# Mutating an antibody Fv against a Myxococcota TIGR04563 family protein

The target was a TIGR04563 family protein from Myxococcota, and the sequence used may represent a single domain of it.

Target sequence: MAGTDKRKQSLYFPEEMLKEIQEEANRQDRSLSWVVQQAWKIARDRIKSFPAVNDVTGDERQDPREEGRS

Starting Fv: VH: EVQLVESGGGLVQPGGSLRLSCAASEFDLSDYAMSWVRQAPGKGLEWVSVIYKGGNTLYADSVKGRFTISRDNSKNTLYLQMNSLRAEDTGVYYCARSLNSRFDYWGQGTLVTVSS VL: DIQMTQSPSSLSASVGDRVTITCQASQDIGAELNWYQQKPGKAPKLLIFDADDLQTGVPSRFSASGSGTDFTFTISSLQPEDIATYYCHQVYDPLTTFGQGTRLEIK

Computed backbone of the complex, before any changes:
Amino acid sequence: MAGTDKRKQSLYFPEEMLKEIQEEANRQDRSLSWVVQQAWKIARDRIKSFPAVNDVTGDERQDPREEGRS
Amino acid sequence: EVQLVESGGGLVQPGGSLRLSCAASEFDLSDYAMSWVRQAPGKGLEWVSVIYKGGNTLYADSVKGRFTISRDNSKNTLYLQMNSLRAEDTGVYYCARSLNSRFDYWGQGTLVTVSS
Amino acid sequence: DIQMTQSPSSLSASVGDRVTITCQASQDIGAELNWYQQKPGKAPKLLIFDADDLQTGVPSRFSASGSGTDFTFTISSLQPEDIATYYCHQVYDPLTTFGQGTRLEIK
Repeated sequence: MAGTDKRKQSLYFPEEMLKEIQEEANRQDRSLSWVVQQAWKIARDRIKSFPAVNDVTGDERQDPREEGRS
Repeated sequence: EVQLVESGGGLVQPGGSLRLSCAASEFDLSDYAMSWVRQAPGKGLEWVSVIYKGGNTLYADSVKGRFTISRDNSKNTLYLQMNSLRAEDTGVYYCARSLNSRFDYWGQGTLVTVSS
Repeated sequence: DIQMTQSPSSLSASVGDRVTITCQASQDIGAELNWYQQKPGKAPKLLIFDADDLQTGVPSRFSASGSGTDFTFTISSLQPEDIATYYCHQVYDPLTTFGQGTRLEIK
């Protein structure tokens, strides 16, 4: 039970984004999961280059309270 | 209600040709991928060919070069042109509507017998 | 081609029994698997898609699970009208393939 269920996840999408994903799935005759997986393959390296929360560099520039107390 | 009705099956000698038709009603055939699936007597299901919404096609290796899938949107009809028929092509031929890779509606099939 | 192997090839069970059919793919296909029921002399009918999602109008005694290479189809309480051959169907590869079928009979 646990092993197979771990590969199934529920996600929320903005309404317009979901509609576009559904339309593309229909156009290609593929599952929604397949389309989302292709999108991740295309974007993964770029997304992995985004700063993480602990890697934030910009939030210290303009907040005097944060600078005075750190 | 969605209906698919196949026709054009029959008895044909090896090397002969047949054209199968699948008339669709209650939906627009151009809005879906459409497939042919066949079943030899007493055997399982075998996918044959698909035509995608945009008109691209794909064929099983066993029929590639001999069969051509097509559709006429003005008649809401799917076709399978079958050339160079062989005994192993004998079976019931179903047309199926595809919704996101699932075959959600099927016709009742038309029998093709290839026999000398 | 991705080969789909069903087990068992046939089985006989009593009304009310829990029936389980398995399907094994020759490679990881994610959840890209459907299940069909075919009664004698009839066209196949879609029961389950995306490995475990029940098609509209299909009784809740039918269920399925699995992902990757190993998939299970279950009838929780067998009914007389469930006499049929059941097929799994991989749709991971556009060159889509069916299992060889499992013939189910009532004792």

The site comprised the loop residues Arg7, Asp29, Arg30 and Ser31, together with the helical residues Asn26, Arg27, Gln28, Ser33, Trp34, Gln37, Gln38 and Lys41. All structures and binding outcomes here are in silico predictions, with nothing measured at the bench.

Binder residues are marked VH or VL, and unmarked residues belong to the target. Numbering runs sequentially along each chain and follows no antibody scheme. Each candidate was made from, and compared with, the best design so far, called the template.

## Candidate 1: VL E32Q

VL Glu32, in CDR-L1, formed a hydrogen bond with Ser31. Exchanging it for glutamine had a negative predicted effect. The candidate gave no reliable pose, so its contacts could not be read. Glutamine keeps the length of glutamate but drops the charge, which may have mattered in this arrangement.

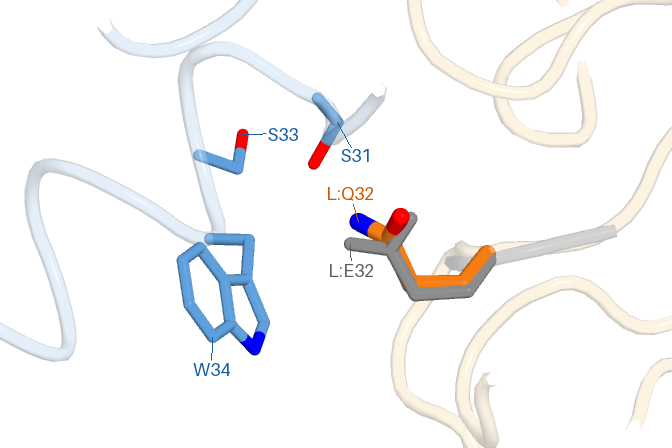
VL E32Q overlaid on the template's pose near Ser31, Ser33 and Trp34, with the old side chain gray, the new one orange and target residues blue. These views use one predicted model apiece and draw its polar contacts as dashes; the discussion ignores those that don't recur across predictions.

## Candidate 2: VL G30K/E32G

Both mutations lay in CDR-L1, where VL Gly30 only grazed Arg7 and VL Glu32 bonded to Ser31. The pair ranked far lower, and its placement on the target was uncertain. Glycine has no side chain to reach Ser31, and a lysine near Arg7 could be repelled, but the two effects could not be separated.

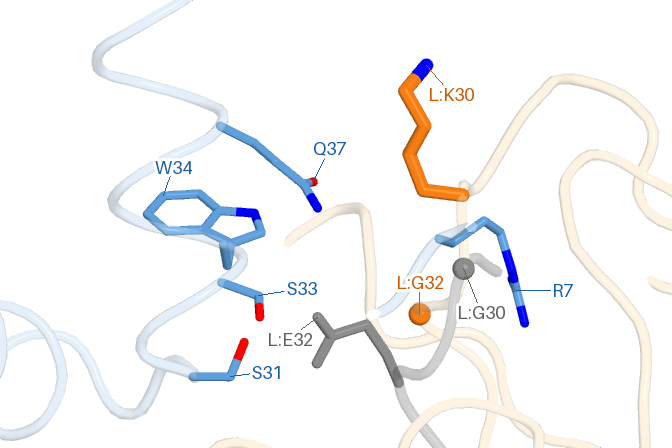
VL G30K/E32G with target Arg7, Ser31, Ser33, Trp34 and Gln37.

## Candidate 3: VH A33L, VL G30R

VH Ala33, in CDR-H1, rested against Asp29, while VL Gly30 lay at the edge of Arg7. This combination was predicted to be strongly deleterious. Again no trustworthy pose emerged. Leucine may have crowded Asp29, or arginine may have put an unwelcome positive charge beside Arg7. The starting design remained the template.

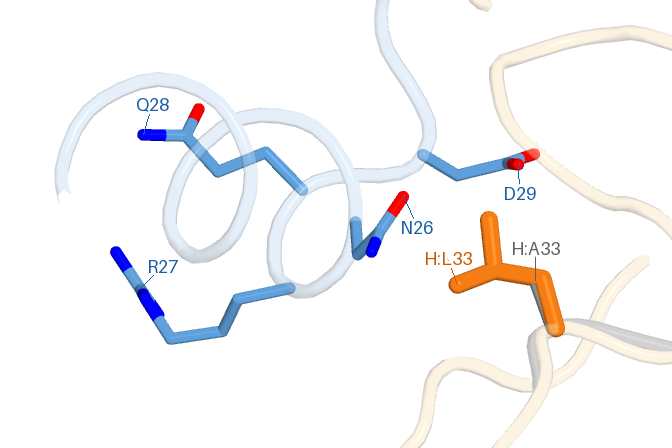
VH A33L overlaid on the template's pose beside target Asn26, Arg27, Gln28 and Asp29.

## Candidate 4: VH S101A

VH Ser101, in CDR-H3, hydrogen-bonded to Asp29 through both its backbone and its hydroxyl. Removing the hydroxyl was predicted to be neutral, and the mutation was not kept. Alanine preserved the backbone bond, and VL Ser67 picked up a hydrogen bond to Asp5. The main chain appeared to do the more useful work at this position.

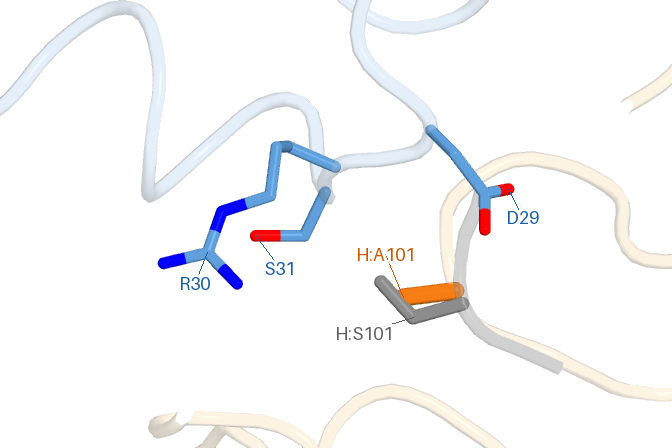
VH S101A with target Asp29, Arg30 and Ser31.

## Candidate 5: VH L99I, VL E32Y/Y92E

VH Leu99, in CDR-H3, brushed Asn26 and Asp29. VL Glu32 bonded to Ser31, and VL Tyr92, in CDR-L3, made a backbone hydrogen bond to Arg30. The candidate ranked higher and became the template, carrying all three mutations forward.

The pose shifted. VL Tyr32 packed against Trp34 and Gln37 and hydrogen-bonded to Gln37 and the Trp34 backbone. VL Glu92 made a backbone bond to Trp34, a hydrogen bond to Gln38 and a salt bridge with Lys41. VH Ile99 stayed peripheral.

Elsewhere, VH Tyr52 gained packing on Gln28 and VH Ser101 bonded to Arg30. VH Asn100 lost its bonds to the Ala25 and Arg30 backbones, and VL Asp28 lost its salt bridge with Arg7. The new grip on the Trp34 helix probably outweighed these losses, although no single mutation could take the credit.

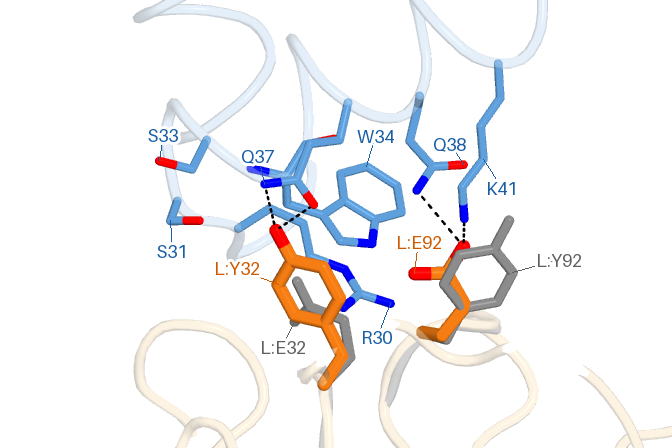
VL E32Y/Y92E, with the earlier binder overlaid on this candidate's pose, near target Arg30, Ser31, Trp34, Gln37, Gln38 and Lys41.

## Candidate 6: VL E92W

VL Glu92 held Trp34 through its backbone, and Gln38 and Lys41 through its carboxylate. With tryptophan in its place the predicted effect was positive, and this became the template.

VL Trp92 made backbone bonds to Trp34 and Gln38 and lay across Trp34, Gln37, Gln38 and Lys41. VL Pro94 also came to pack on Trp34. Glutamine and lysine carry methylene groups that a broad ring can cover, and burying this helix face was apparently worth more than an exposed salt bridge.

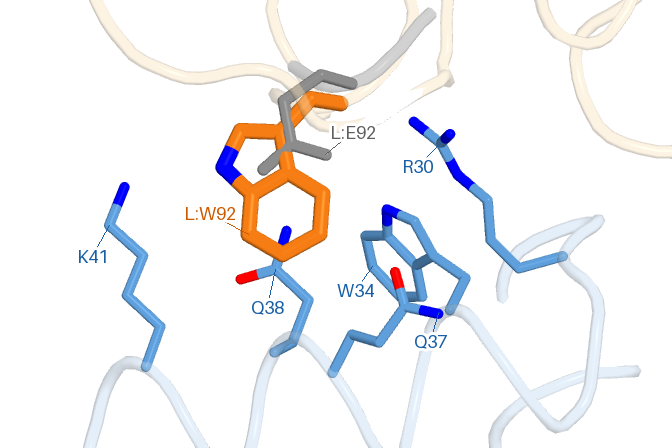
VL E92W with target Arg30, Trp34, Gln37, Gln38 and Lys41.

## Candidate 7: VL W92T

VL Trp92 covered the helix from Trp34 to Lys41. Threonine at this position ranked lower. Only its backbone bond to Trp34 survived, and VL Pro94 no longer packed there. A new salt bridge between VL Asp52 and Arg7 did not make up the difference. The short side chain presumably could not span the surface that the indole had covered.

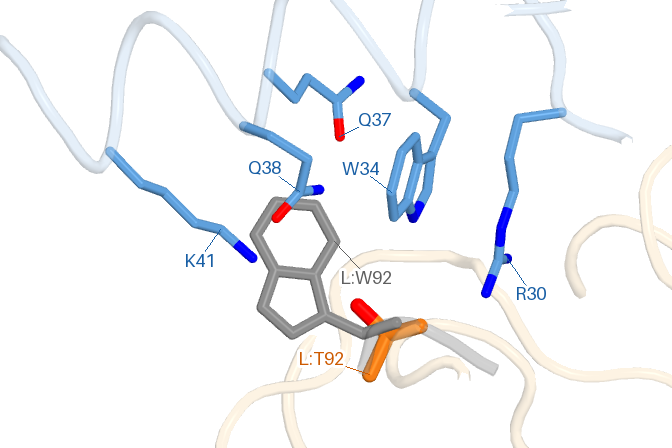
VL W92T with target Arg30, Trp34, Gln37, Gln38 and Lys41.

## Candidate 8: VL Y32Q

VL Tyr32 both packed on and hydrogen-bonded to Trp34 and Gln37. The predicted effect of glutamine was strongly negative. It retained only packing on Trp34, while VL Trp92 lost its backbone bond to Gln38 and VL Pro94 lost its packing on Trp34. These knock-on losses suggested that the rigid ring also helped seat CDR-L3 against the helix.

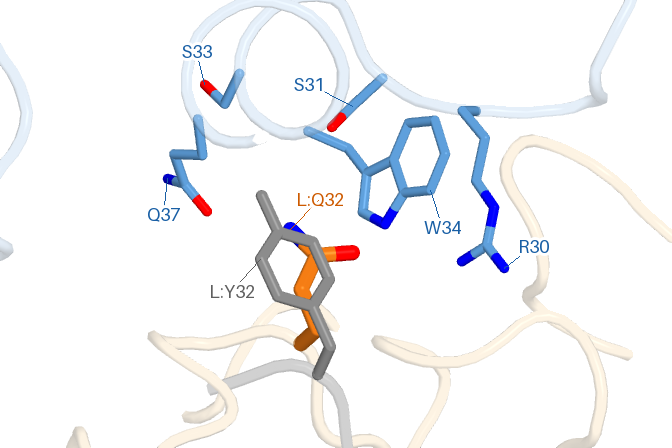
VL Y32Q with target Arg30, Ser31, Ser33, Trp34 and Gln37.

## Candidate 9: VH S101A, VL G30S

In the template, VH Ser101 bonded to Asp29 through its backbone and to Arg30 through its hydroxyl. VL Gly30 had no persistent target contact. Together the mutations were predicted to be beneficial, and both entered the template.

VH Ala101 kept the backbone bonds and packed on Arg30. VL Ser30 added a hydrogen bond to Gln37, and VL Asp52 formed a salt bridge with Arg7. The new Gln37 bond was a plausible contributor, since VH S101A alone had been neutral. That test used the earlier pose, however, so the credit remained shared.

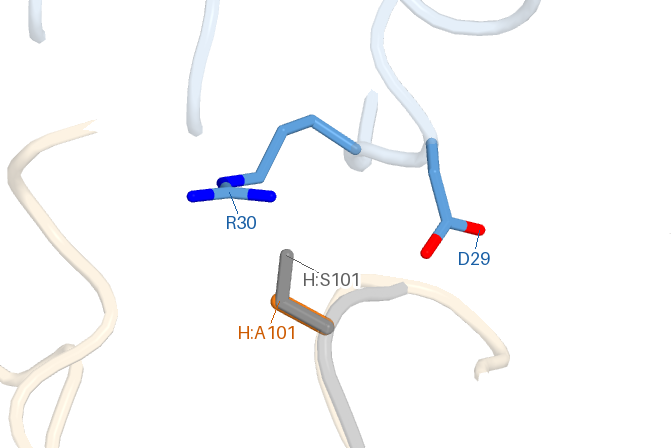
VH S101A with target Asp29 and Arg30.

## Candidate 10: VL D28W/P94E

VL Asp28, in CDR-L1, now only skimmed Lys41, and VL Pro94 lightly touched Gln28 and Arg30. The ranking was essentially unchanged, and the template was retained. VL Trp28 just reached Gln37, and VL Glu94 grazed Arg30 without forming a salt bridge. Both positions seemed too peripheral for bulk or charge to count for much.

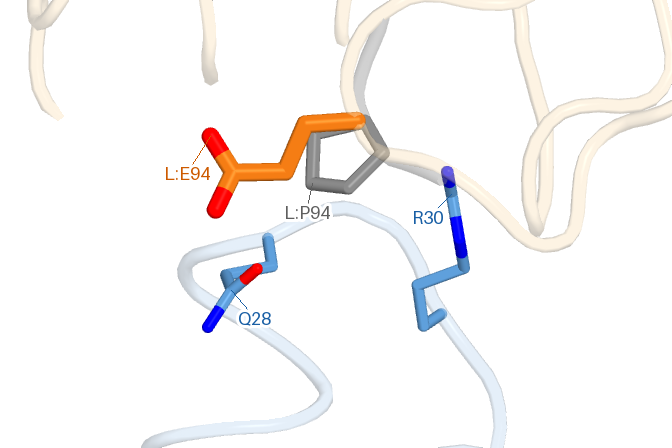
VL P94E with target Gln28 and Arg30.

## Candidate 11: VH Y52R, VL Y32D

VH Tyr52, in CDR-H2, packed on Gln28 and Asp29, while VL Tyr32 engaged Trp34 and Gln37. Replacing both rings with charged residues ranked far lower.

VH Arg52 bonded to and packed on Gln28 but left Asp29, and VL Asp32 scarcely reached the helix. VL Trp92 lost its Trp34 packing and its Gln38 bond. Arg7 traded VL Asp52 for VL Asp28 and Ser67. The weakened helix contacts echoed VL Y32Q and could explain much of the drop, though VH Y52R may have added to it.

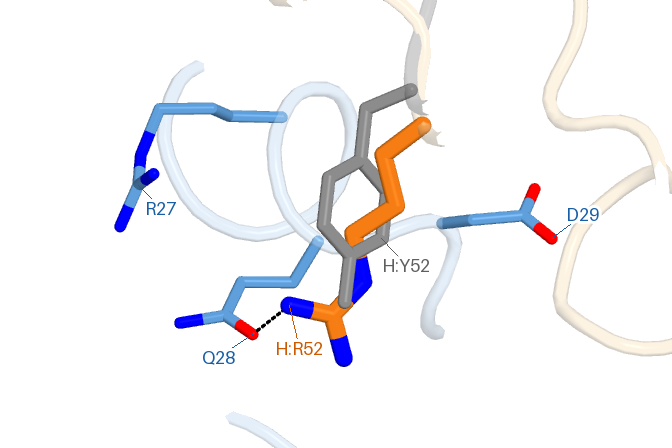
VH Y52R with target Arg27, Gln28 and Asp29.

## Candidate 12: VH N56R/A101P, VL S30F

VH Asn56, in CDR-H2, grazed Arg27. VH Ala101 made backbone bonds to Asp29 and packed on Arg30, and VL Ser30 bonded to Gln37. The set was predicted to be deleterious.

Each mutation had a possible cost. VH Arg56 packed on Arg27, bringing like charges together. VH Pro101, which has no backbone NH, kept the Arg30 packing but lost the Asp29 bonds. VL Phe30 found no lasting contact. The packing of VH Asn100 on Arg30 and the VL Asp52 salt bridge also disappeared.

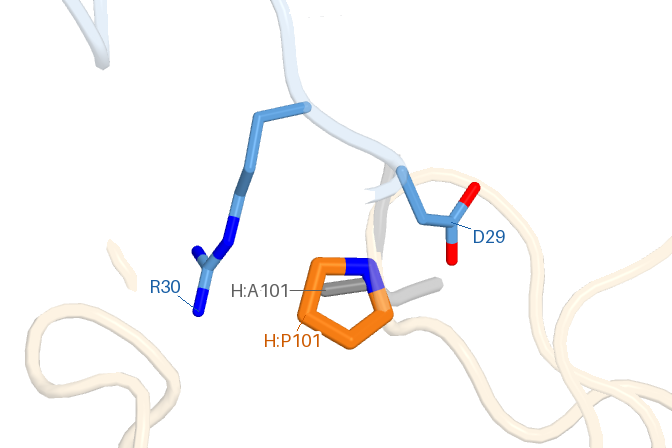
VH A101P with target Asp29 and Arg30.

## Candidate 13: VH I99V, VL Y32F/W92V

VH Ile99 only brushed Asp29, whereas VL Tyr32 and Trp92 made the main contacts with the Trp34 helix. Trimming all three had a strongly negative predicted effect.

VH Val99 remained marginal. VL Phe32 kept its packing but lost its hydrogen bonds, and VL Val92 kept only the backbone bond to Trp34. VH Ala101 lost its packing on Arg30, although VH Asn100 gained packing on Ser31 and VL Asp53 paired with Lys8. Given the threonine result, loss of the indole was a likely contributor.

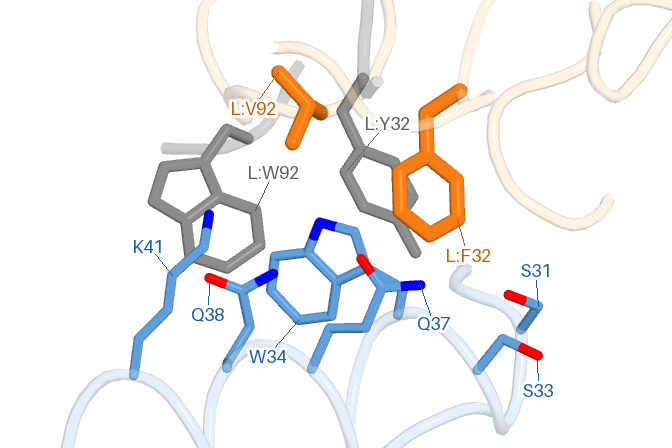
VL Y32F/W92V with target Ser31, Ser33, Trp34, Gln37, Gln38 and Lys41.

## Candidate 14: VH S98G, VL Y32F/D52V

VH Ser98, in CDR-H3, hydrogen-bonded to Asp29. VL Tyr32 bonded to and packed on Trp34 and Gln37, and VL Asp52, in CDR-L2, paired with Arg7. The candidate ranked about level with the template and was not adopted.

VH Gly98 and VL Val52 kept only faint contacts. VL Phe32 still packed on Trp34 and Gln37, and VH Asn100 gained packing on Ser31. With VL Trp92 present, the ring at VL 32 seemed to matter more than its hydroxyl, and the lost polar contacts appeared dispensable or were offset.

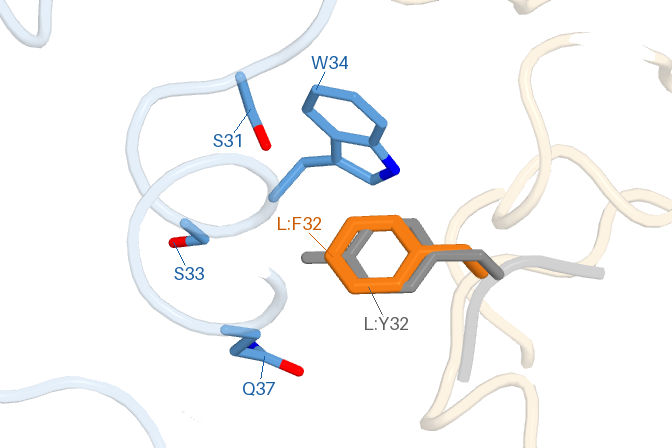
VL Y32F with target Ser31, Ser33, Trp34 and Gln37.

## Candidate 15: VH I99S

VH Ile99 sat at the fringe of Asp29. Serine made no appreciable difference to predicted binding, so isoleucine stayed. The new residue touched Asp29 just as lightly, suggesting that this side chain contributed little to the interface.

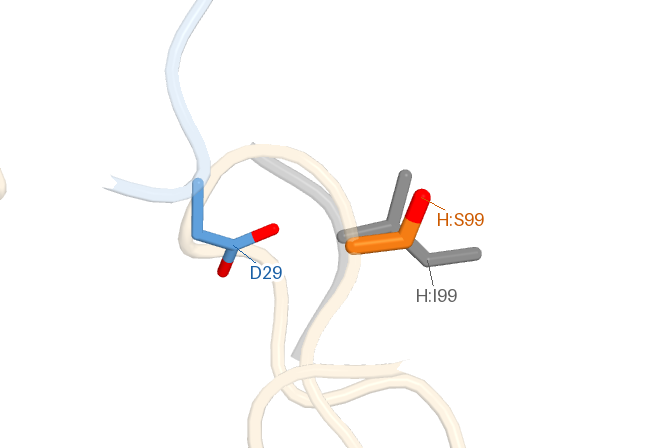
VH I99S with target Asp29.

## Candidate 16: VH A101N, VL Y32E/W92E

VH Ala101 engaged Asp29 and Arg30, while VL Tyr32 and Trp92 covered the helix. These substitutions ranked far lower, and no dependable pose was found. Each glutamate had appeared in an earlier template, but with an aromatic residue at the other position. Losing both rings probably removed the main packing surface, while the part played by VH Asn101 was unresolved.

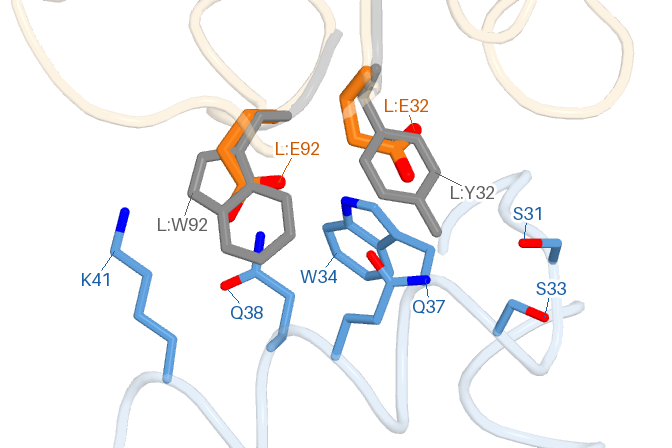
VL Y32E/W92E overlaid on the template's pose near target Ser31, Ser33, Trp34, Gln37, Gln38 and Lys41.

## The final design

Candidate 9 was the best overall, differing from the start by VH L99I/S101A and VL G30S/E32Y/Y92W. It ranked far higher than the starting Fv, and its predicted interface was moderately confident.

Final Fv: VH: EVQLVESGGGLVQPGGSLRLSCAASEFDLSDYAMSWVRQAPGKGLEWVSVIYKGGNTLYADSVKGRFTISRDNSKNTLYLQMNSLRAEDTGVYYCARSINARFDYWGQGTLVTVSS VL: DIQMTQSPSSLSASVGDRVTITCQASQDISAYLNWYQQKPGKAPKLLIFDADDLQTGVPSRFSASGSGTDFTFTISSLQPEDIATYYCHQVWDPLTTFGQGTRLEIK

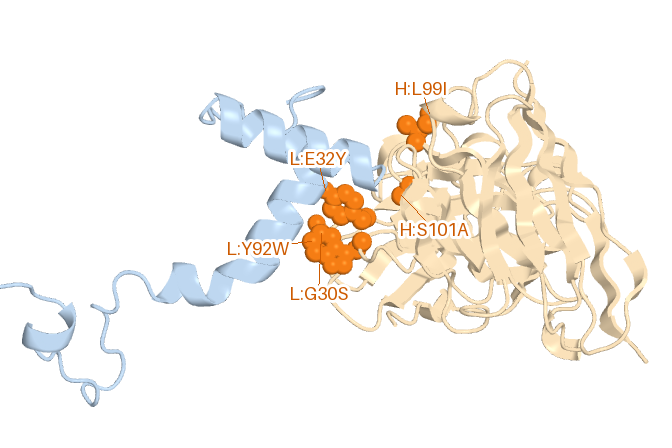
The whole final complex, with the target pale blue, the binder pale orange and side chains that differ from the start shown as orange spheres.

## What this target wants from a binder

The predictions favored a pair of aromatic residues against the helix bearing Trp34, Gln37, Gln38 and Lys41. Tryptophan was preferred over glutamate and threonine at VL 92. VL 32 called for a ring, with tyrosine retained and phenylalanine tolerated in one combination. A small polar residue at VL 30 could add a bond to Gln37.

The other anchor was the Asp29–Arg30 loop, held by the backbones of VH Asn100, VH Ala101 and VL Val91, with VH Ala33 and Tyr52 packing on Asp29. A small residue with a free backbone NH suited VH 101. VH 99, VL 28 and VL 94 appeared permissive, and the polar contacts of VH Ser98 and VL Asp52 seemed optional.

Above all, the predictions argued against replacing the two VL rings with small or polar side chains. On weaker evidence, drawn only from combined mutations, they also disfavored proline at VH 101, bulk at VH 33 or VL 30, and positive charge beside Arg7 or Arg27.